# Side-chain replacements in a minibinder against a Phenylobacterium HTH protein

The target was an HTH cro/C1-type domain-containing protein from an unclassified Phenylobacterium.

Target sequence: MTQDPIDVVIGEAVRARRIEIGVSQNALAKALGLSFQQIQKYELGGNRIATSRLIHIARVLQCKITDFIPEDDR

Starting binder: SRERFRRELRRLVDFAEDELERIAMRFRKRHRDKDQRRRVIRVVMRAIRNLRRVLSGTGGSASDLARIRRAAREERRVLRAALKELKAQ

The two are predicted to dock like this:
Amino acid sequence: MTQDPIDVVIGEAVRARRIEIGVSQNALAKALGLSFQQIQKYELGGNRIATSRLIHIARVLQCKITDFIPEDDR
Amino acid sequence: SRERFRRELRRLVDFAEDELERIAMRFRKRHRDKDQRRRVIRVVMRAIRNLRRVLSGTGGSASDLARIRRAAREERRVLRAALKELKAQ
């Protein structure tokens, strides 16, 4: 099963925003009720993020879900 | 074993990425300029991608540990130099 490039782009966007606002992976996991490993997998594109989960992530990271989407697909 | 070395290489890269993130986060605390913060984020994300690229090219041998350590030192150096240039502007 090959990793989807879109999931990689979304995961990198989540990581970039998280670093931008100064939130650790552990703090993001805690805020979402998820494990540290689950956040790591999301950020690497190794575990697909459900849309509802991506909305919750955007709320924690104080941005909009479209901020994680490639510009061409917004 | 090769698998054991590969796990250790991943842990080394994870630690190095964490160091890069901490450097970027310290910079953002001291600088409120939105363009400077975006520039730092682009630099740190490039450094993380570079480390992952080096990791993917390893065969899981002991010599790969030295390769990863060198790459981690280089990416830290590049990030710190980029931050120094941003501070001078």
């Amino acid at each position: 099963m090959t990793q989807d490039p879109i999931d990689v782009v979304i995961g990198e966007a989540v990581r970039a925003r998280r670093i931008e606002i100064g939130v650790s992976q552990n703090a993001l996991a805690k805020a979402l009720g998820l494990s540290f490993q689950q956040i790591q997998k999301y950020e690497l594109g190794g575990n697909r993020i459900a849309t509802s989960r991506l909305i919750h992530i955007a709320r924690v990271l104080q941005c909009k879900i479209t901020d994680f989407i490639p510009e061409d697909d917004r | 074993s090769r698998e054991r070395f590969r796990r250790e290489l991943r842990r080394l890269v994870d630690f190095a990425e964490d160091e890069l993130e901490r450097i970027a986060m310290r910079f953002r605390k001291r600088h409120r300029d939105k363009d400077q913060r975006r520039r730092v984020i682009r630099v740190v994300m490039r450094a993380i991608r570079n480390l992952r690229r080096v990791l993917s090219g390893t065969g899981g041998s002991a010599s790969d540990l030295a390769r990863i350590r060198r790459a981690a030192r280089e990416e830290r150096r590049v990030l710190r130099a980029a931050l120094k240039e941003l501070k001078a502007q």

Every structure here, and every gain, loss or tie in binding, was computed rather than measured.

## Trial 1: Ala24→Gly and Met25→Val

The variant with Ala24→Gly and Met25→Val had lower predicted affinity than the starting design. On binder helix 1, Met25 had rested against target Ile19 and Gly22, whereas Val25 found no steady partner and Gly24 only grazed that surface. The binder shifted, bringing its Leu20 and Phe27 onto the target but breaking the hydrogen bond from its Arg28 to the backbone of target Glu20. Shrinking adjacent side chains may have unseated the helix, and neither replacement was kept.

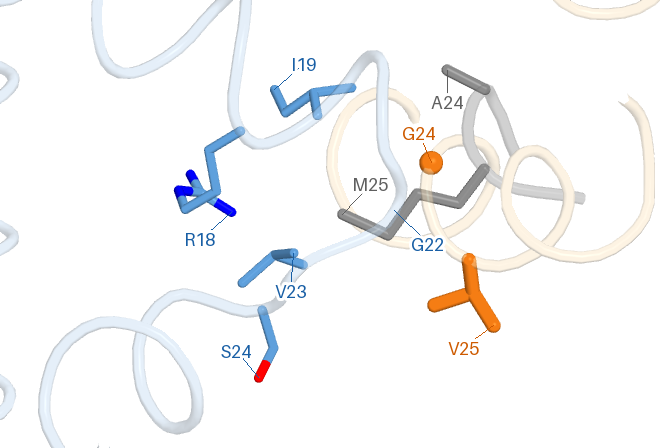
Ala24→Gly and Met25→Val near target Ile19 and Gly22, with old side chains in gray, new ones in orange and target residues in blue. Each close-up shows one of several predicted models, with close polar atoms joined by dashes; the text follows the consensus of the predictions, so the two can differ.

## Trial 2: Asp18→Asn and Arg22→Glu

With Asp18→Asn and Arg22→Glu, the binder was predicted to grip the target about as well as before. Neither helix 1 position had a steady contact to lose, and afterwards Asn18 merely brushed target Gln25. That probably explains why even a charge reversal was tolerated. The starting design stayed in place.

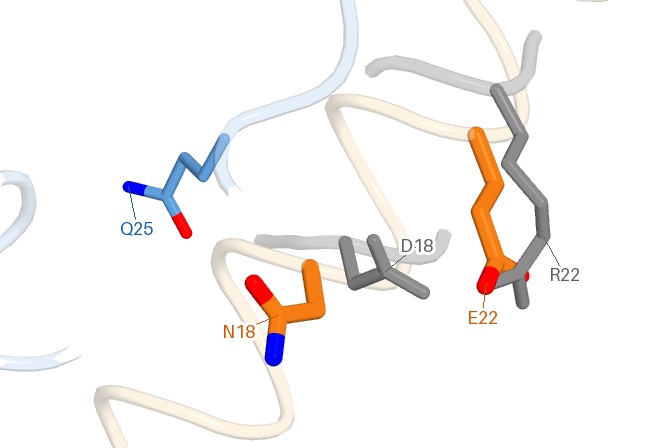
Asp18→Asn and Arg22→Glu, shown with target Gln25.

## Trial 3: Met25→His and Arg49→His

Met25→His and Arg49→His greatly weakened predicted binding. Binder Met25 had covered target Ile19 and Gly22, while Arg49 on helix 2 had formed a salt bridge with target Glu12. Histidine is more polar than methionine and, unlike arginine, mostly uncharged, so it may have served neither role. The variant could not be placed reliably on the target and was dropped.

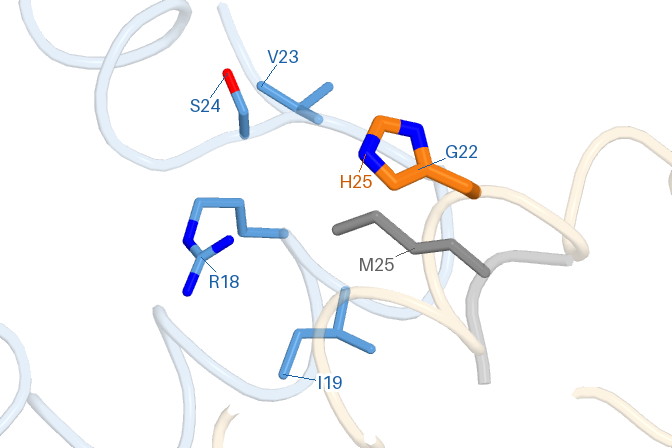
Met25→His beside target Ile19 and Gly22.

## Trial 4: Ala24→Ile and Ile41→His

The modelled interaction suffered badly with Ala24→Ile and Ile41→His. Ile41 on binder helix 2 had sat against target Ala16, Ile19 and Glu20, and binder Ala24 had just reached the same Ile19. No dependable complex emerged, so I can only suggest that a polar ring and extra bulk fitted poorly around this largely nonpolar patch.

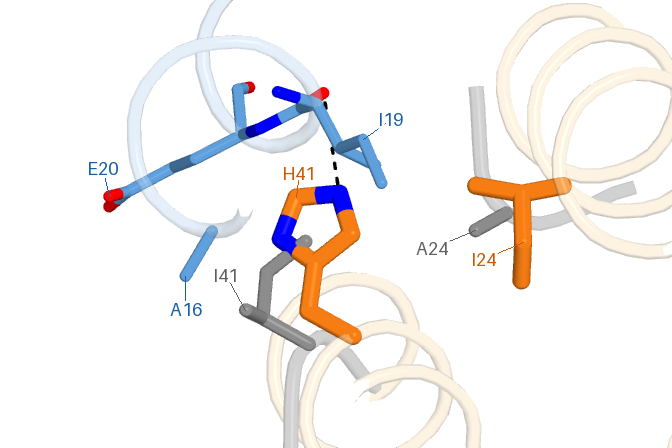
Ala24→Ile and Ile41→His around target Ala16, Ile19 and Glu20.

## Trial 5: Ile41→Asn and Met45→Asn

Predicted affinity was lower for the variant carrying Ile41→Asn and Met45→Asn. The original helix 2 residues had together covered target Glu12, Arg15, Ala16, Ile19 and Glu20. The binder now docked differently, with its Asn41 hydrogen bonding to target Glu12 and Arg15, and its Asn45 to target Arg15, Gln25 and Gln40. Polar groups must give up water to make such bonds, which may be why they did not make up for the lost nonpolar packing.

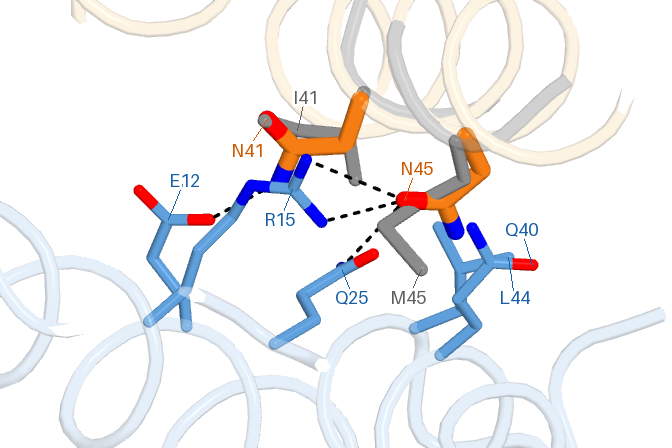
Ile41→Asn and Met45→Asn with target Glu12, Arg15, Gln25 and Gln40, the old binder superimposed on the new pose.

## Trial 6: Asp14→Tyr and Lys29→Arg

With Asp14→Tyr and Lys29→Arg, the binder was predicted to grip the target better. On helix 1, Asp14 had hardly reached target Gln40, but Tyr14 lay against both Phe36 and Gln40 of the target. Binder position 29 had no steady contact before or after. The broad aromatic ring therefore seems the likelier cause, although it was not tested alone. Both replacements were carried forward in the best design so far.

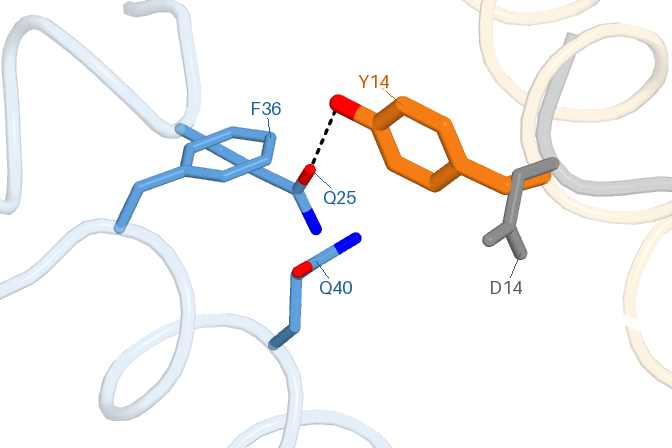
Asp14→Tyr near target Gln25, Phe36 and Gln40.

## Trial 7: Met45→Asp and Arg52→Leu

Met45→Asp and Arg52→Leu sharply weakened computed binding relative to the best design so far. On helix 2, Met45 had contacted target Glu12, Arg15 and Ala16, and Arg52 had leaned on target Leu44. The variant had no trustworthy bound structure, but putting a carboxylate at a packed site near target Glu12 could have cost both desolvation and charge repulsion.

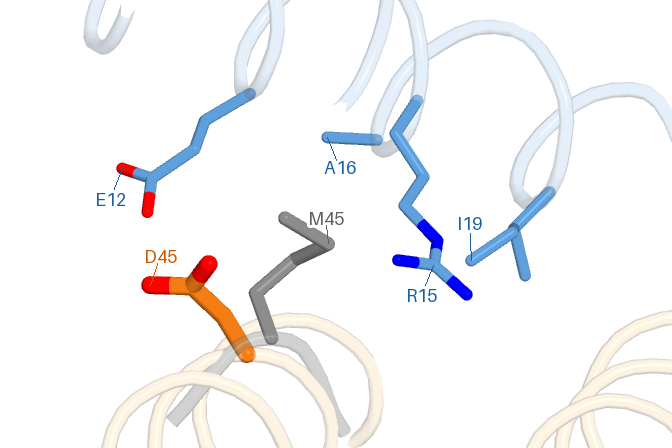
Met45→Asp near target Glu12, Arg15 and Ala16, the variant superimposed on the earlier design's pose.

## Trial 8: Met45→Gln and Ile48→Val

The predicted interaction suffered heavily with Met45→Gln and Ile48→Val. Binder Met45 and Ile48 had both pressed against target Arg15, and their replacements could not be positioned with confidence. Glutamine has roughly methionine's length but a polar tip, and valine is a carbon smaller than isoleucine, so the pair plausibly thinned the nonpolar face of helix 2.

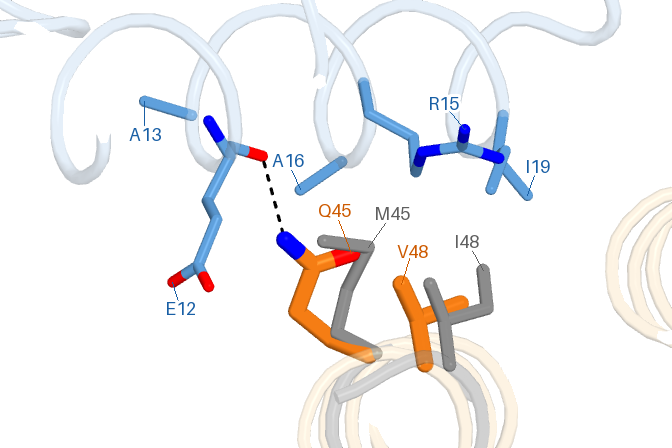
Met45→Gln and Ile48→Val with target Glu12, Arg15, Ala16 and Ile19.

## Trial 9: Glu21→Ser and Ile41→Leu

The variant with Glu21→Ser and Ile41→Leu had far lower predicted affinity than the best design so far. Glu21 on binder helix 1 had formed salt bridges with target Arg15 and Arg18, which a short, neutral serine cannot do. Leucine also changed the shape presented to target Ala16, Ile19 and Glu20. The new contacts were uncertain, and either replacement could have contributed.

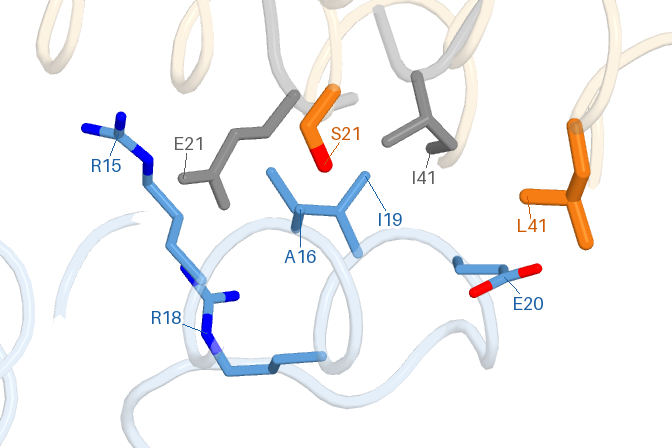
Glu21→Ser and Ile41→Leu with target Arg15, Ala16, Arg18, Ile19 and Glu20.

## Trial 10: Glu21→Trp and Arg28→Trp

With Glu21→Trp and Arg28→Trp, the binder was expected to hold the target far less well. Besides the salt bridges of Glu21, helix 1 had offered hydrogen bonds from Arg28 to the backbone of target Glu20 and Ile21. Bulky, uncharged indole rings were unlikely to reproduce either arrangement, and no convincing binding mode was found.

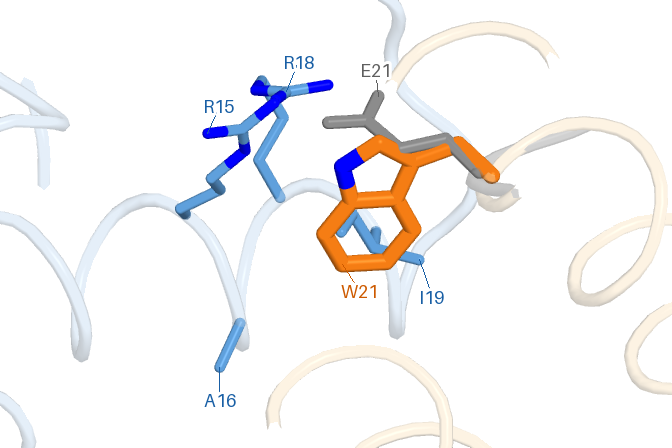
Glu21→Trp near target Arg15, Arg18 and Ile19, the variant superimposed on the earlier design's pose.

## Trial 11: Met25→Val and Arg28→Ser

Met25→Val and Arg28→Ser weakened predicted binding. This time binder Val25 kept methionine's contacts with target Ile19 and Gly22, while binder Ser28 lost arginine's hold on the target backbone. That points toward position 28, without proving it. Arginine suits such a site because the end of a target helix exposes carbonyl oxygens to a long, positive hydrogen bond donor.

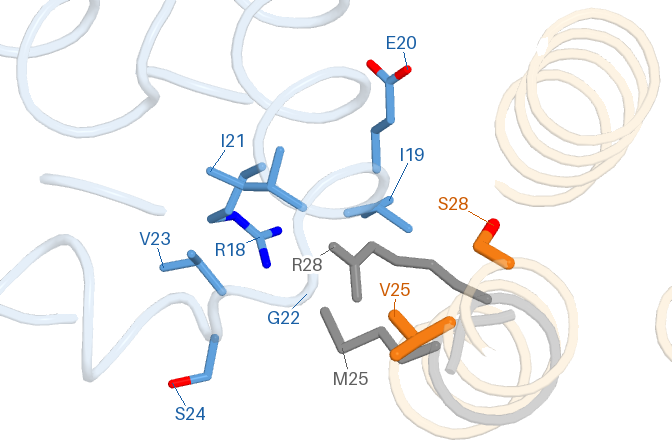
Met25→Val and Arg28→Ser along the target stretch from Arg18 to Ser24.

## Trial 12: Ala24→Val and Arg52→Lys

The computed interaction suffered with Ala24→Val and Arg52→Lys. Binder Val24 made fuller contact with target Ile19 than alanine had, and binder Lys52 still touched target Leu44. However, the lysine also put its positive charge near target Arg15, a repulsion that may have outweighed any benefit from added packing.

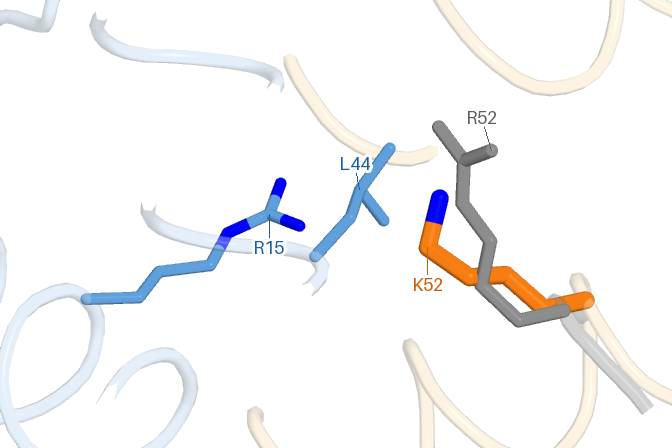
Arg52→Lys with target Arg15 and Leu44.

## Trial 13: Glu17→Ile and Arg28→Lys

Predicted affinity was much lower for the variant with Glu17→Ile and Arg28→Lys. On helix 1, Glu17 had made a salt bridge with target Arg15, which Ile17 only skimmed. Binder Lys28 lay against target Ile19 and Glu20 but lacked arginine's backbone hydrogen bonds. Losing these polar links probably mattered more than the contact binder Tyr14 gained with target Leu44.

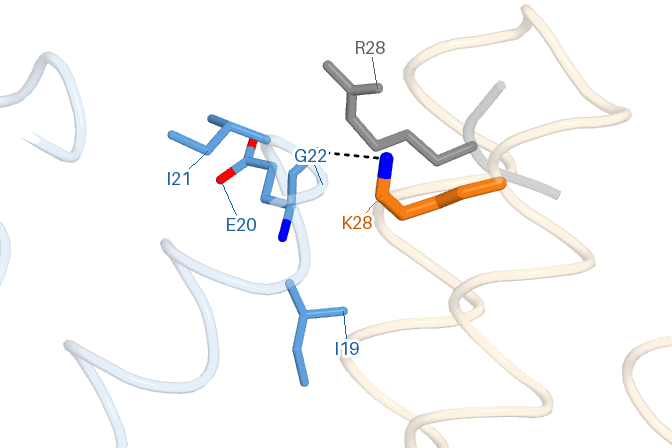
Arg28→Lys beside target Ile19, Glu20, Ile21 and Gly22.

## Trial 14: Glu17→Asp and Ile41→Val

With Glu17→Asp and Ile41→Val, the binder's modelled grip was worse. Binder Asp17 kept the salt bridge to target Arg15 and added a hydrogen bond to target Gln40, while binder Val41 retained isoleucine's partners, so the local contacts do not explain the drop. Changes along helix 1 may have mattered: Tyr14 gained contacts, but Glu21 came off target Ile19 and Arg28 off target Ile21.

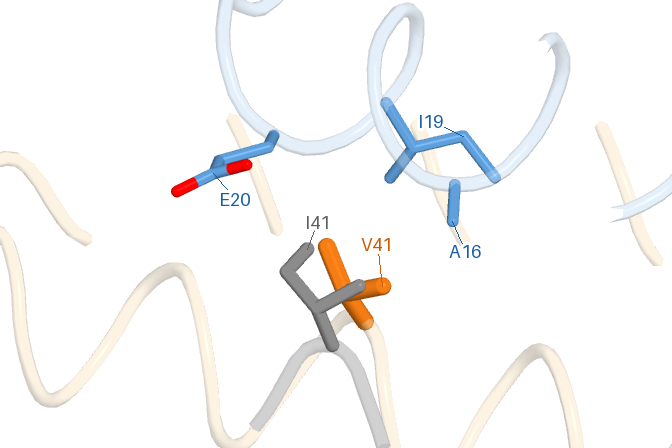
Ile41→Val with target Ala16, Ile19 and Glu20.

## Trial 15: Glu17→Arg and Ile41→Met

Glu17→Arg and Ile41→Met severely weakened predicted binding. The first turned a salt bridge partner of target Arg15 into a like charge, and the second put a longer chain opposite target Ala16. Repulsion and crowding are reasonable guesses, though the complex was too uncertain to show either.

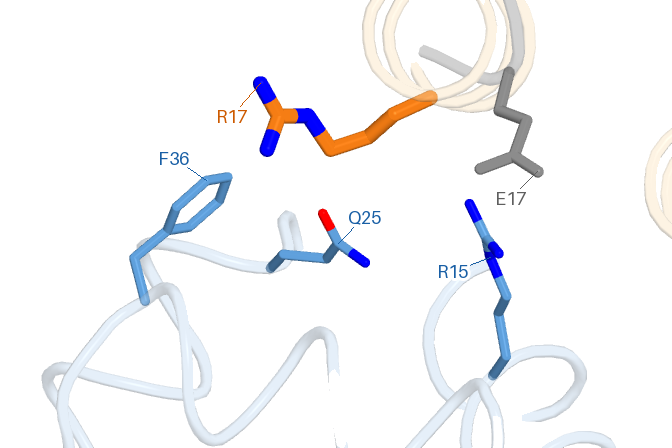
Glu17→Arg near target Arg15, Gln25 and Phe36, the variant superimposed on the earlier design's pose.

## Trial 16: Ile41→Ala and Met45→Val

The predicted interaction benefited from Ile41→Ala and Met45→Val. Though smaller, binder Ala41 still met target Ala16, Ile19 and Glu20, and binder Val45 still met target Glu12, Arg15 and Ala16. Binder Arg38 gained a salt bridge with target Glu20, while binder Glu17 lost its bridge to target Arg15 and the binder's Met25 and Arg49 gave up some packing. Compact nonpolar side chains may have let helix 2 settle more snugly. The pair was carried forward in the best design so far.

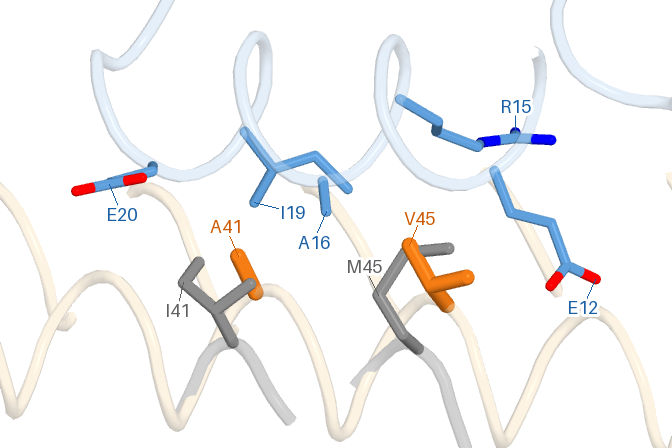
Ile41→Ala and Met45→Val with target Glu12, Arg15, Ala16, Ile19 and Glu20.

## Trial 17: Glu21→Asp and Gln36→Lys

The variant with Glu21→Asp and Gln36→Lys had far lower computed affinity than the best design so far. Binder Asp21 still paired with target Arg18 but no longer reached target Arg15 or Ile19, and position 36 on helix 2 had no steady contact in either form. Binder Tyr14 also left target Phe36, and binder Arg28 lost its hydrogen bond to target Glu20, suggesting a disturbance along helix 1.

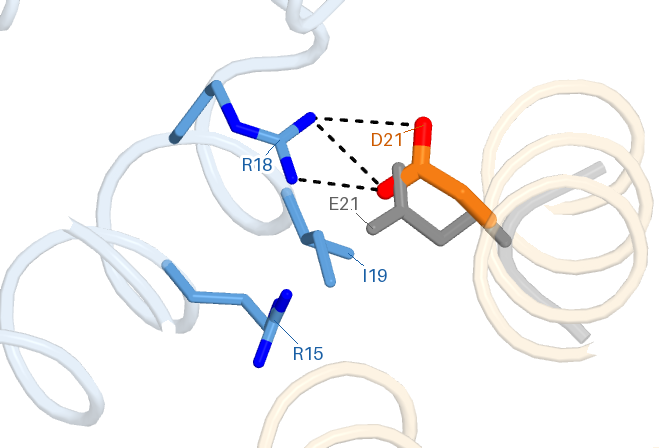
Glu21→Asp with target Arg15, Arg18 and Ile19.

## Trial 18: Asp18→Asn and Glu21→Asp

With Asp18→Asn and Glu21→Asp, the binder was predicted to grip the target less well. Here binder Asp21 kept the salt bridges to target Arg15 and Arg18, and binder Asn18 gained a hydrogen bond to target Gln40. Yet Asp21 again missed target Ile19, and binder Tyr14 moved from target Phe36 and Gln40 to Leu44. Glutamate's extra methylene may allow charge pairing and packing at once. Neither replacement was kept.

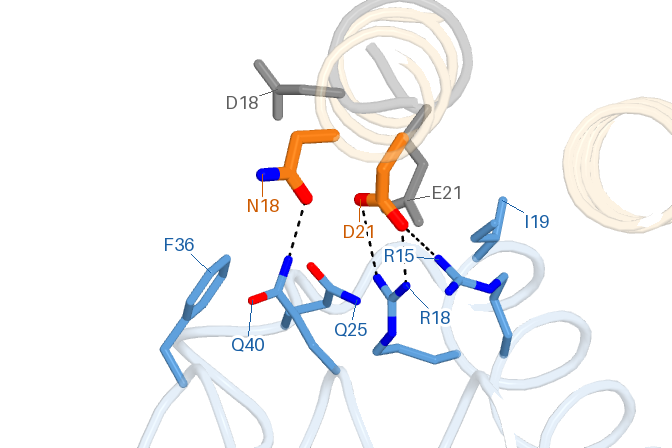
Asp18→Asn and Glu21→Asp with target Arg15, Arg18, Ile19, Phe36 and Gln40.

## The final design

The best design overall came from trial 16 and carried Asp14→Tyr, Lys29→Arg, Ile41→Ala and Met45→Val. Its predicted binding was far better than that of the starting design, and its interface was modelled with confidence.

Final sequence: SRERFRRELRRLVYFAEDELERIAMRFRRRHRDKDQRRRVARVVVRAIRNLRRVLSGTGGSASDLARIRRAAREERRVLRAALKELKAQ

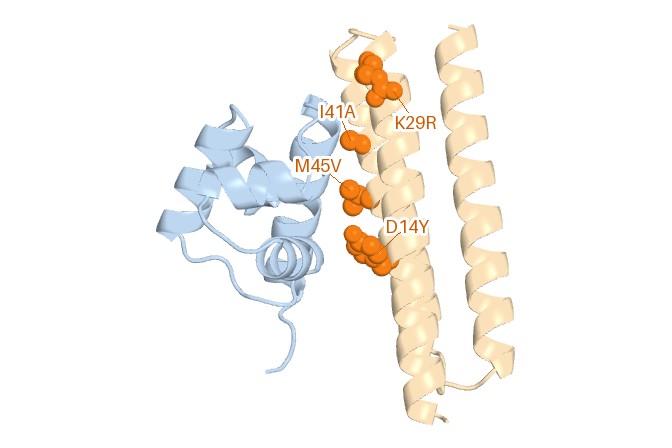
The final complex, with the target in pale blue, the binder in pale orange and side chains that differ from the start as orange spheres.

## What this target wants from a binder

Since replacements came in pairs, preferences at single positions are inferences. On binder helix 1, the predictions favor glutamate at 21, long enough to bridge target Arg15 and Arg18 while touching Ile19, and arginine at 28 to bind the backbone of target Glu20 and Ile21. They also favor tyrosine at 14 against target Phe36 and Gln40, and keeping the binder's Ala24 and Met25.

On helix 2, they favor a compact nonpolar pair, Ala41 and Val45, over the patch around target Ala16. Around that pair, binder Val44, Ile48 and Arg52 rested on target Ile19, Arg15 and Leu44 respectively, while binder Arg38 and Arg49 paired with target Glu20 and Glu12.

The predictions argue against polar or charged residues at binder positions 41 and 45, against shortening or neutralizing the binder's Glu21 or Arg28, and against bringing positive charge close to target Arg15.